The target was an ArsC family transcriptional regulator from a Clostridiales bacterium.

Target sequence: MSIQLYFHKRNFDTQKAERYFKERRIPYQAMDLKKHRLGQKEVELFIRASSARDILDLEDIKVKSHPVAYTNNTQTIIDYVLENPRLLRTPIIRNGNRVMFGFDEKALESLTTQ

Starting nanobody, numbered sequentially along the chain: QVQLQESGGGLVQAGGSLRLSCAASGFPVSRYTNGWYRQAPGKEREFVAWIFRSGDTAYADSVKGRFTISRDNAKNTVYLQMNSLKPEDTAVYYCARLETYFGGDKIYWGQGTQVTVSS

The predicted pose of the binder on its target:
């Protein structure tokens, strides 16, 4: 089991996810996107778990106003996310090839039991 | 020095056409995402069109099918062809260049050019 928690801010769902892991003594890597440089394959994995546009934090006014919010071109979205990961909806929780977004206790239970 | 200079604004009757130009200096337009925004009196500046580095384009719903963004890399200029103009298109139009940094974005703005559509 190799849990990675991706975030660029500690929003409510990120805080809930961290609390979930700590209370249950589940080891995880904190992937602070201010320090961790995303790769093409990581972003492709996030997209496969959802969709290219759905990985974007479209509720944030700075993201909604960004040019990326107005294209369906997957590679254009990837290119901008690689350059500015603050465009991503977070937290992103990964175990191997399995990925989920936000906080959902049942989804986290499923993700962590393999 | 990044500079963006708009031209081509003016007064036009509803149903008419205008072509806006944005002459860029200090950077090649082909390497950045460039676009157009507009601001009517008393309103927030709003998105009109983008042309991405790849050449892909995007438009606000209110202008789709009427406006076309393009660029001429040799002249280092971005264009906005505006057809079937309506009074609600009246605004100051701003050329924009997006610069994306790790962890952030910045938009460089031009001075703006007035477009007025009379009914």
């Amino acid at each position: 089991m190799s849990i990675q928690l991706y975030f660029h801010k500690r929003n409510f769902d990120t805080q809930k996810a961290e609390r979930y892991f700590k209370e249950r003594r589940i080891p995880y890597q904190a992937m602070d996107l201010k320090k961790h440089r995303l790769g093409q394959k990581e972003v492709e994995l996030f997209i496969r778990a959802s969709s290219a546009r759905d990985i974007l934090d479209l509720e944030d006014i700075k993201v909604k106003s960004h040019p990326v919010a107005y294209t369906n071109n997957t590679q254009t979205i990837i290119d901008y996310v690689l350059e500015n990961p603050r465009l991503l909806r977070t937290p992103i929780i990964r175990n191997g090839n399995r990925v989920m977004f936000g906080f959902d206790e049942k989804a986290l239970e499923s993700l962590t039991t393999q | 020095q990044v500079q963006l200079q708009e031209s081509g604004g003016g007064l036009v009757q509803a149903g008419g056409s205008l072509r806006l130009s944005c002459a860029a200096s200090g950077f090649p337009v082909s390497r950045y995402t460039n676009g157009w925004y507009r601001q009517a009196p008393g309103k927030e500046r709003e998105f009109v069109a983008w042309i991405f580095r790849s050449g892909d384009t995007a438009y606000a719903d209110s202008v789709k099918g009427r406006f076309t963004i393009s660029r001429d890399n040799a002249k280092n200029t971005v264009y906005l062809q505006m057809n079937s103009l309506k009074p609600e298109d009246t605004a100051v139009y701003y050329c924009a260049r997006l610069e994306t940094y790790f962890g952030g974005d910045k938009i460089y703005w031009g001075q703006g050019t007035q477009v007025t559509v009379s009914s």

All structures and binding outcomes described here were computed rather than measured.

The first design changed G to P at position 103 in the binder's CDR3, where glycine only brushed target E83, N84, P85 and R86. The substitution was expected to weaken binding, so the starting sequence remained the running best. The variant could not be placed reliably on the target; perhaps proline restricted a backbone shape the loop needed.

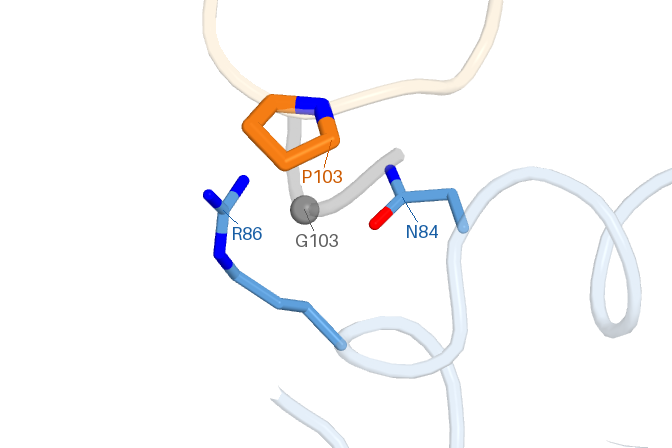
G to P at position 103, with the old residue in gray, the new in orange, and target N84 and R86 in blue. Here and below, any dashes link polar atoms that lie close in one sampled model; the text counts only contacts that most of the models share.

Next came F to Y at position 102, a CDR3 site resting against target K34, R37 and P85. Compared with the running best, this was predicted to enhance affinity, and it was kept. Tyrosine retained the packing and hydrogen-bonded to the backbone of target L33 and H36, suggesting that a polar tip helped here. Binder G103 also gained a backbone bond to target E83, while binder Y37 and T100 lost contact with target S65 and Y80, respectively.

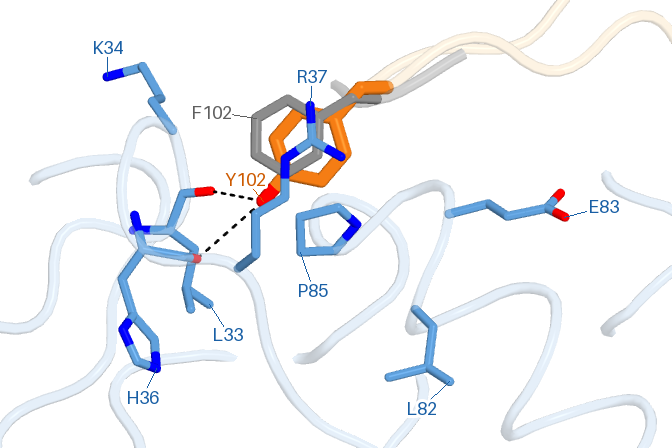
F to Y at position 102, beside target L33, K34, H36, R37 and P85.

One design paired F to S at position 52 with Y to W at position 102. Binder F52, in CDR2, lay against target P67, T71, T76 and Y80, while Y102 made the contacts just described. The bottom line was much poorer predicted binding, and both were dropped. No dependable model of the complex emerged, so either the missing ring at 52 or the bulkier one at 102 could have been responsible.

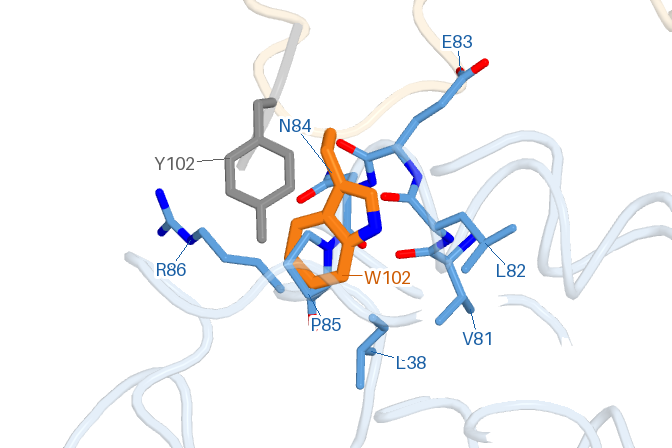
Y to W at position 102, overlaid on the earlier pose near target E83, N84 and P85.

In CDR2, S to R at position 54 replaced a serine that grazed target T76. This variant gained a great deal of predicted affinity and became the running best. Arginine lay along target Q75 and formed a salt bridge with D79, while binder D56 gained a hydrogen bond to target T76. The long, positive side chain probably helped by reaching an acid that serine could not.

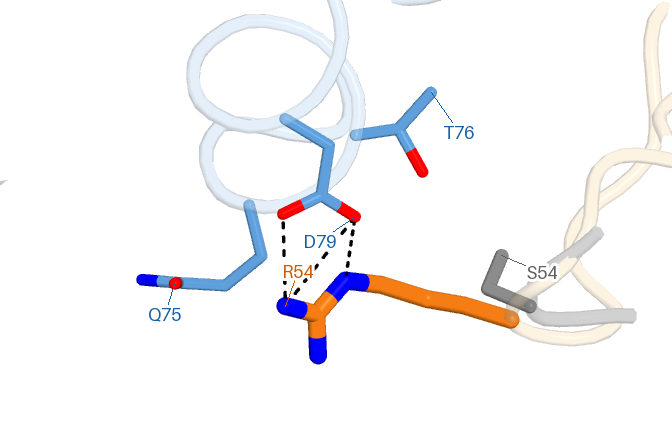
S to R at position 54, beside target Q75, T76 and D79.

The substitution T to S at position 100 removed a methyl group from a CDR3 residue touching target Y80 and E83. Once it was introduced, the nanobody was modelled as neither a tighter nor a weaker binder, and the running best stood. Serine kept only the E83 contact, implying that the methyl contributed little.

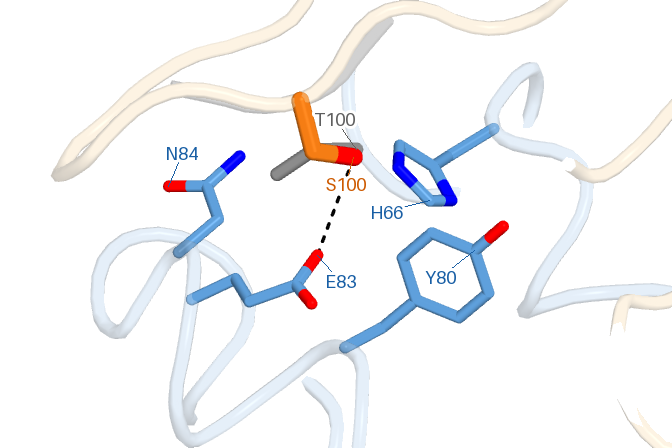
T to S at position 100, beside target H66, Y80, E83 and N84.

The next design combined L to F at position 98 with T to S at position 100. In CDR3, the leucine touched target P67 and Y80, and the threonine Y80 and E83. With both applied, binding was predicted to be enhanced, and both were carried forward. Binder F98 covered target H66, P67 and Y80, and S100 touched Y80. Binder T33 and W50 gained packing, although G104 lost its bond to target N84. Because serine alone had been neutral, the broad aromatic face at 98 probably supplied the gain.

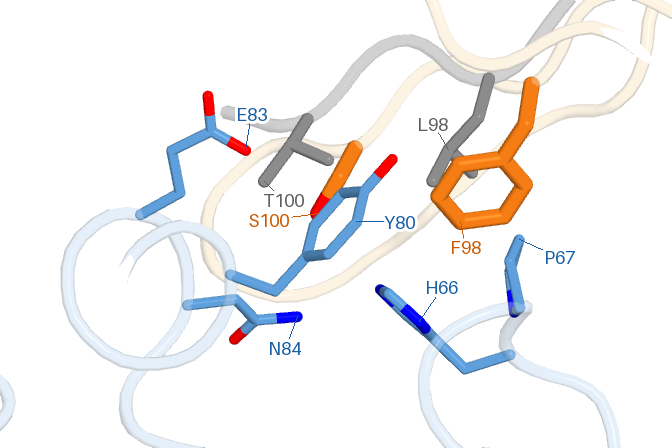
L to F at position 98 and T to S at position 100, beside target H66, P67, Y80 and E83.

In CDR1, R to S at position 31 altered a residue with no lasting target contact. This was expected to leave binding as it was, and was not adopted. Serine made no stable contact either, consistent with a position outside the interface.

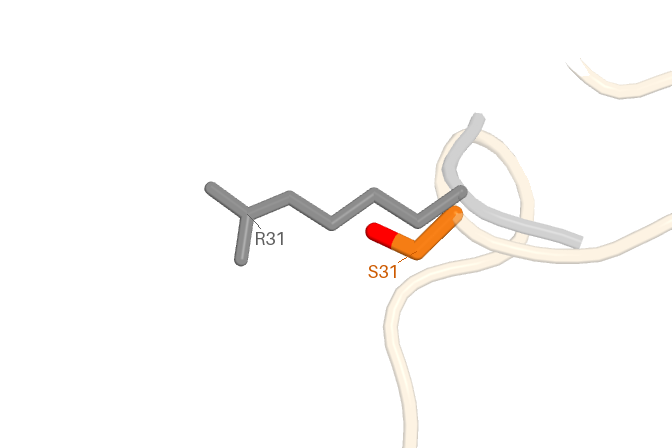
R to S at position 31, with no target residue near enough to show.

The substitution D to T at position 56 replaced a CDR2 aspartate that touched target N73 and hydrogen-bonded to T76. Compared with the running best, it was predicted to reduce affinity and was discarded. Threonine only skimmed those residues, probably because its branched side chain could not reproduce the carboxylate's bonding geometry.

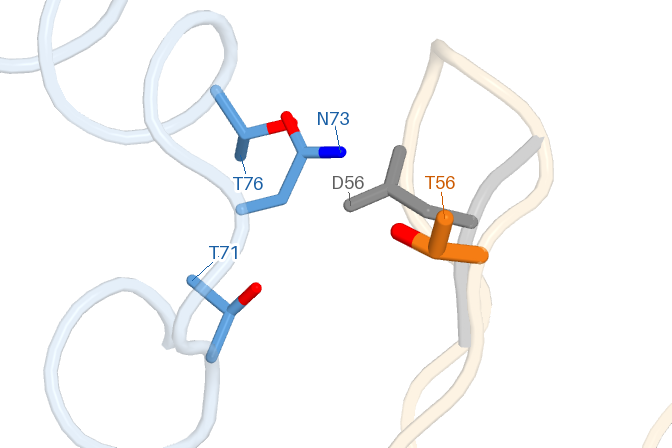
D to T at position 56, beside target T71, N73 and T76.

Also in CDR2, R to M at position 53 exchanged an arginine that leaned on target Y80 and formed a salt bridge with E83. The computed verdict was poorer binding, so arginine stayed. Methionine found no lasting partner, and binder S100 and Y102 lost their packing against target Y80 and P85, respectively. The charge pair may have steadied the surrounding interface too.

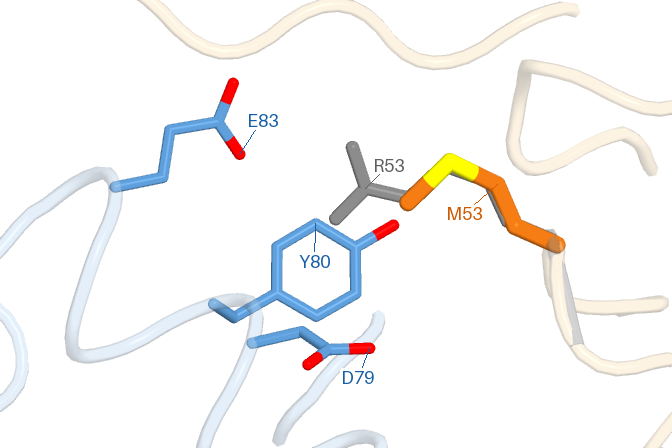
R to M at position 53, beside target D79, Y80 and E83.

Another design made T to M at position 33 in CDR1, where threonine touched target P67 and hydrogen-bonded to Y80. This variant lost predicted affinity and was set aside. Methionine touched both residues but lacked the hydrogen bond. Binder S100 gained a bond to target H66, yet binder W50 and F98 lost packing against target Y70 and Y80, suggesting that the longer side chain disturbed its neighbours.

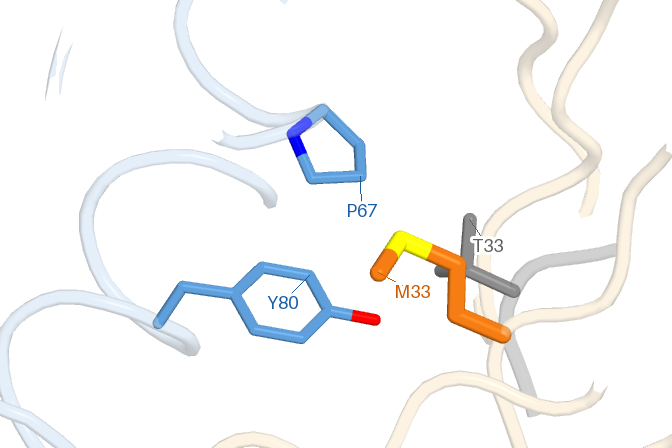
T to M at position 33, beside target P67 and Y80.

Then R to M at position 53 was paired with Y to H at position 101. The arginine engaged target Y80 and E83, whereas the CDR3 tyrosine scarcely reached N84. Once both were introduced, the nanobody became a weaker binder in the prediction, and neither was kept. Methionine merely grazed target D79, and histidine remained marginal at N84. The lost salt bridge seemed explanation enough, since methionine alone had also fared worse.

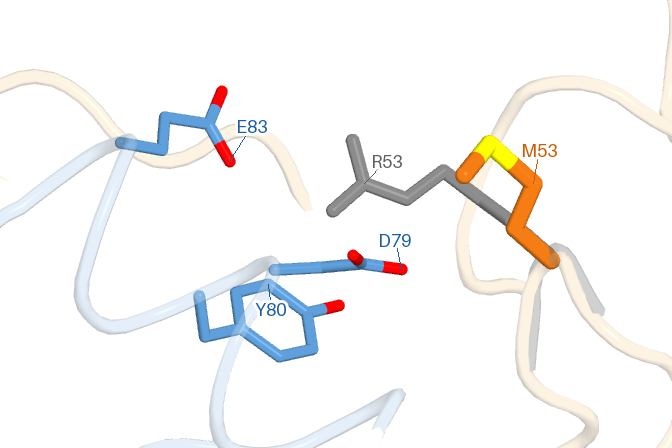
R to M at position 53 in the paired design, near target D79, Y80 and E83.

A further pairing joined R to Q at position 54 with S to M at position 100. Binder R54 contacted target Q75 and D79, and S100 touched target Y80. With these applied, modelled binding was sharply reduced, and the running best was retained. Glutamine touched target T76 and offered D79 a hydrogen bond in place of the salt bridge. Methionine lay against target Y80 and E83, both of which binder R53 lost. Losing both salt bridges probably outweighed new contacts elsewhere, though neither substitution was tested alone.

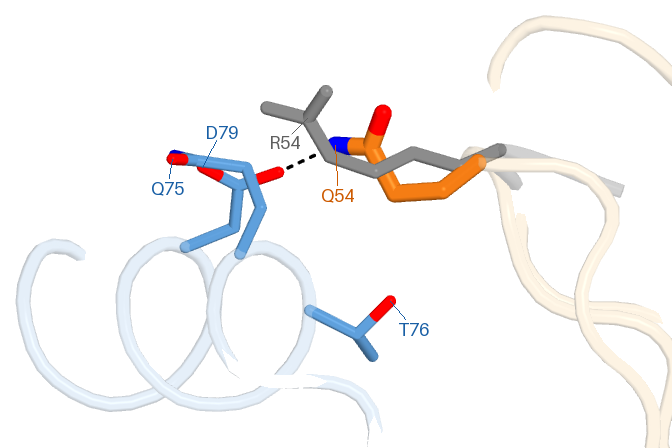
R to Q at position 54, beside target Q75, T76 and D79.

In CDR3, Y to Q at position 102 replaced a tyrosine that, in the model of the running best, rested on target P85. The substitution was expected to leave binding about the same, and tyrosine stayed. Glutamine only brushed target R86, and binder S100 lost its contact with target Y80. The contacts did not explain why this was tolerated.

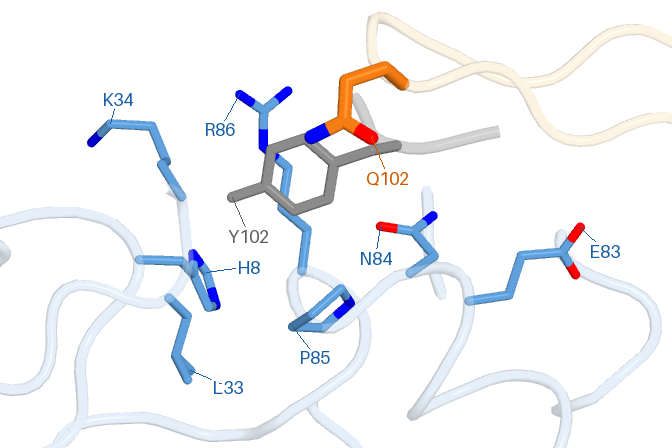
Y to Q at position 102, near target L33, K34, P85 and R86.

The next design combined F to Y at position 52 with G to F at position 103. The CDR2 phenylalanine sat against target P67, T71, T76 and Y80, while the CDR3 glycine hardly met N84 and R86. Compared with the running best, the pair was predicted to enhance affinity, and both were adopted. Binder Y52 kept the packing and added a hydrogen bond to the backbone of target P67. Binder F103 nestled among target H8, L33, K34, P85 and R86, its backbone bonding to N84. The added hydroxyl, the newly covered surface, or both could have accounted for the gain.

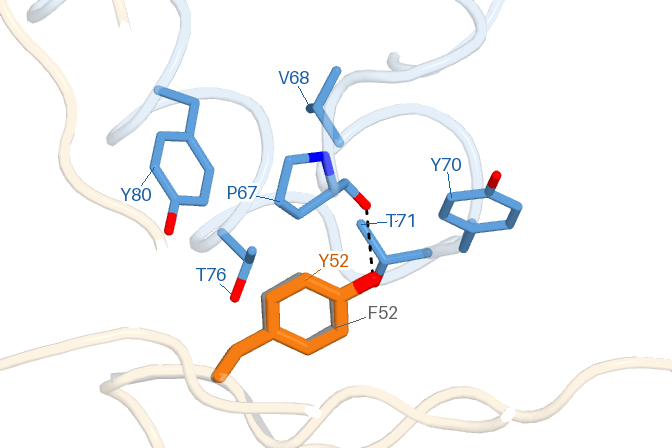
F to Y at position 52, beside target P67, T71, T76 and Y80.

Then R to P at position 53 accompanied F to G at position 103. The arginine held target Y80 and E83, and the phenylalanine occupied the patch just described. The net result was poorer predicted binding, and neither was retained. Neither new residue kept a stable contact, and binder S100 lost hold of target Y80 and E83. Losing the salt bridge and losing the ring's packing may each have contributed.

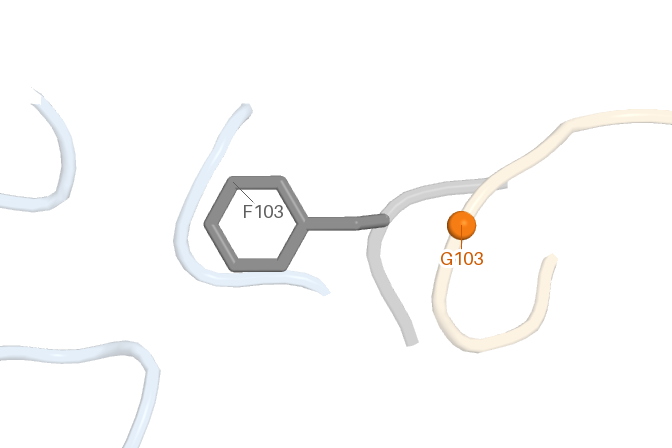
F to G at position 103, with the earlier binder overlaid on the new pose and no target residue near enough to show.

Another design made Y to A at position 52 and F to R at position 103, replacing rings that lay around target P67 and P85, respectively. This variant lost a great deal of predicted affinity and was rejected. Alanine only skimmed target T76 and Y80, and arginine found no steady partner. Although binder W50 and D56 gained contacts, R53, F98 and S100 all lost their packing against target Y80. Removing the rings together probably loosened the wider interface.

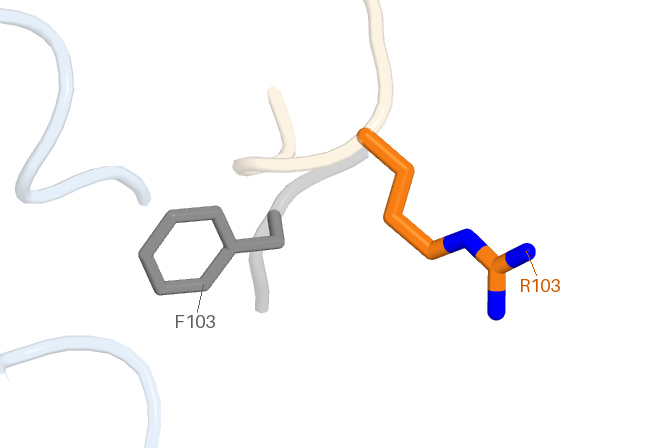
F to R at position 103, with the earlier binder overlaid on the new pose and no target residue within drawing range.

In CDR3, G to Y at position 104 replaced a glycine whose backbone hydrogen-bonded to target N84. With this applied, binding was predicted to be maintained, and glycine was kept. Tyrosine made only glancing contact with N84, suggesting that the site had room for a ring but little use for one.

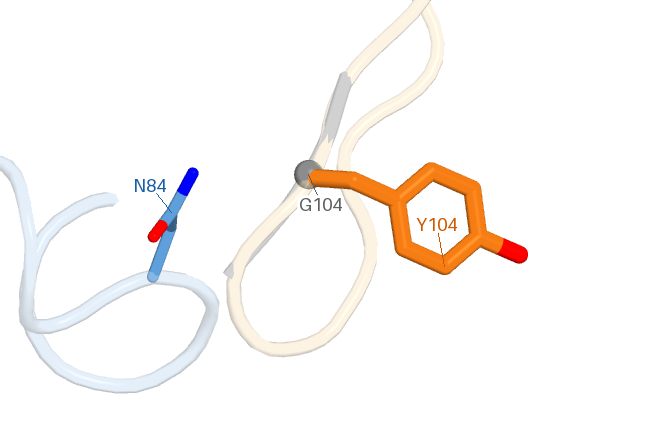
G to Y at position 104, beside target N84.

The best design overall carried Y52, R54, F98, S100, Y102 and F103. It was predicted to bind far better than the starting nanobody, with a confidently modelled interface.

Final sequence: QVQLQESGGGLVQAGGSLRLSCAASGFPVSRYTNGWYRQAPGKEREFVAWIYRRGDTAYADSVKGRFTISRDNAKNTVYLQMNSLKPEDTAVYYCARFESYYFGDKIYWGQGTQVTVSS

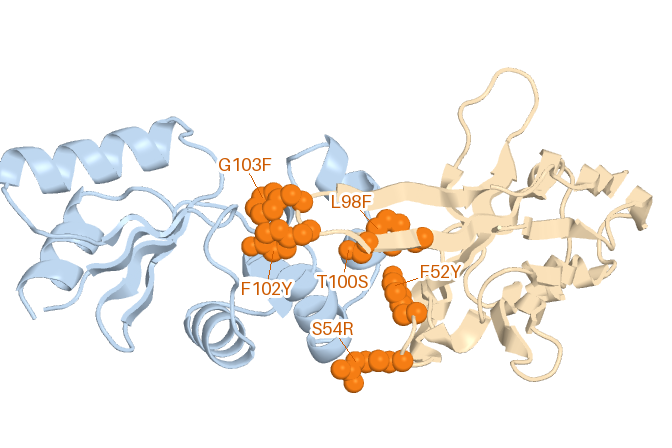
The whole final complex, with the target pale blue, the binder pale orange, and side chains that differ from the start as orange spheres.

Overall, the predictions favored aromatic side chains at binder positions 52 and 98 around target P67 and Y80, supported by a small hydrogen-bonding residue at 33. Binder F47, W50 and A58 covered target Y70 but were never varied. The models also favored arginines at 53 and 54, facing target E83 and D79, and aspartate at 56 for a hydrogen bond to target T76. Phenylalanine at 103 suited the patch around target P85, although its benefit was never separated from that of tyrosine at 52. At 102, tyrosine was preferred to phenylalanine, but glutamine later served about as well. Serine or threonine sufficed at 100, and positions 31 and 104 tolerated the substitutions tried.

The predictions argued against proline at 103, methionine at 33, threonine at 56, and designs that gave up either salt bridge or the ring at 52.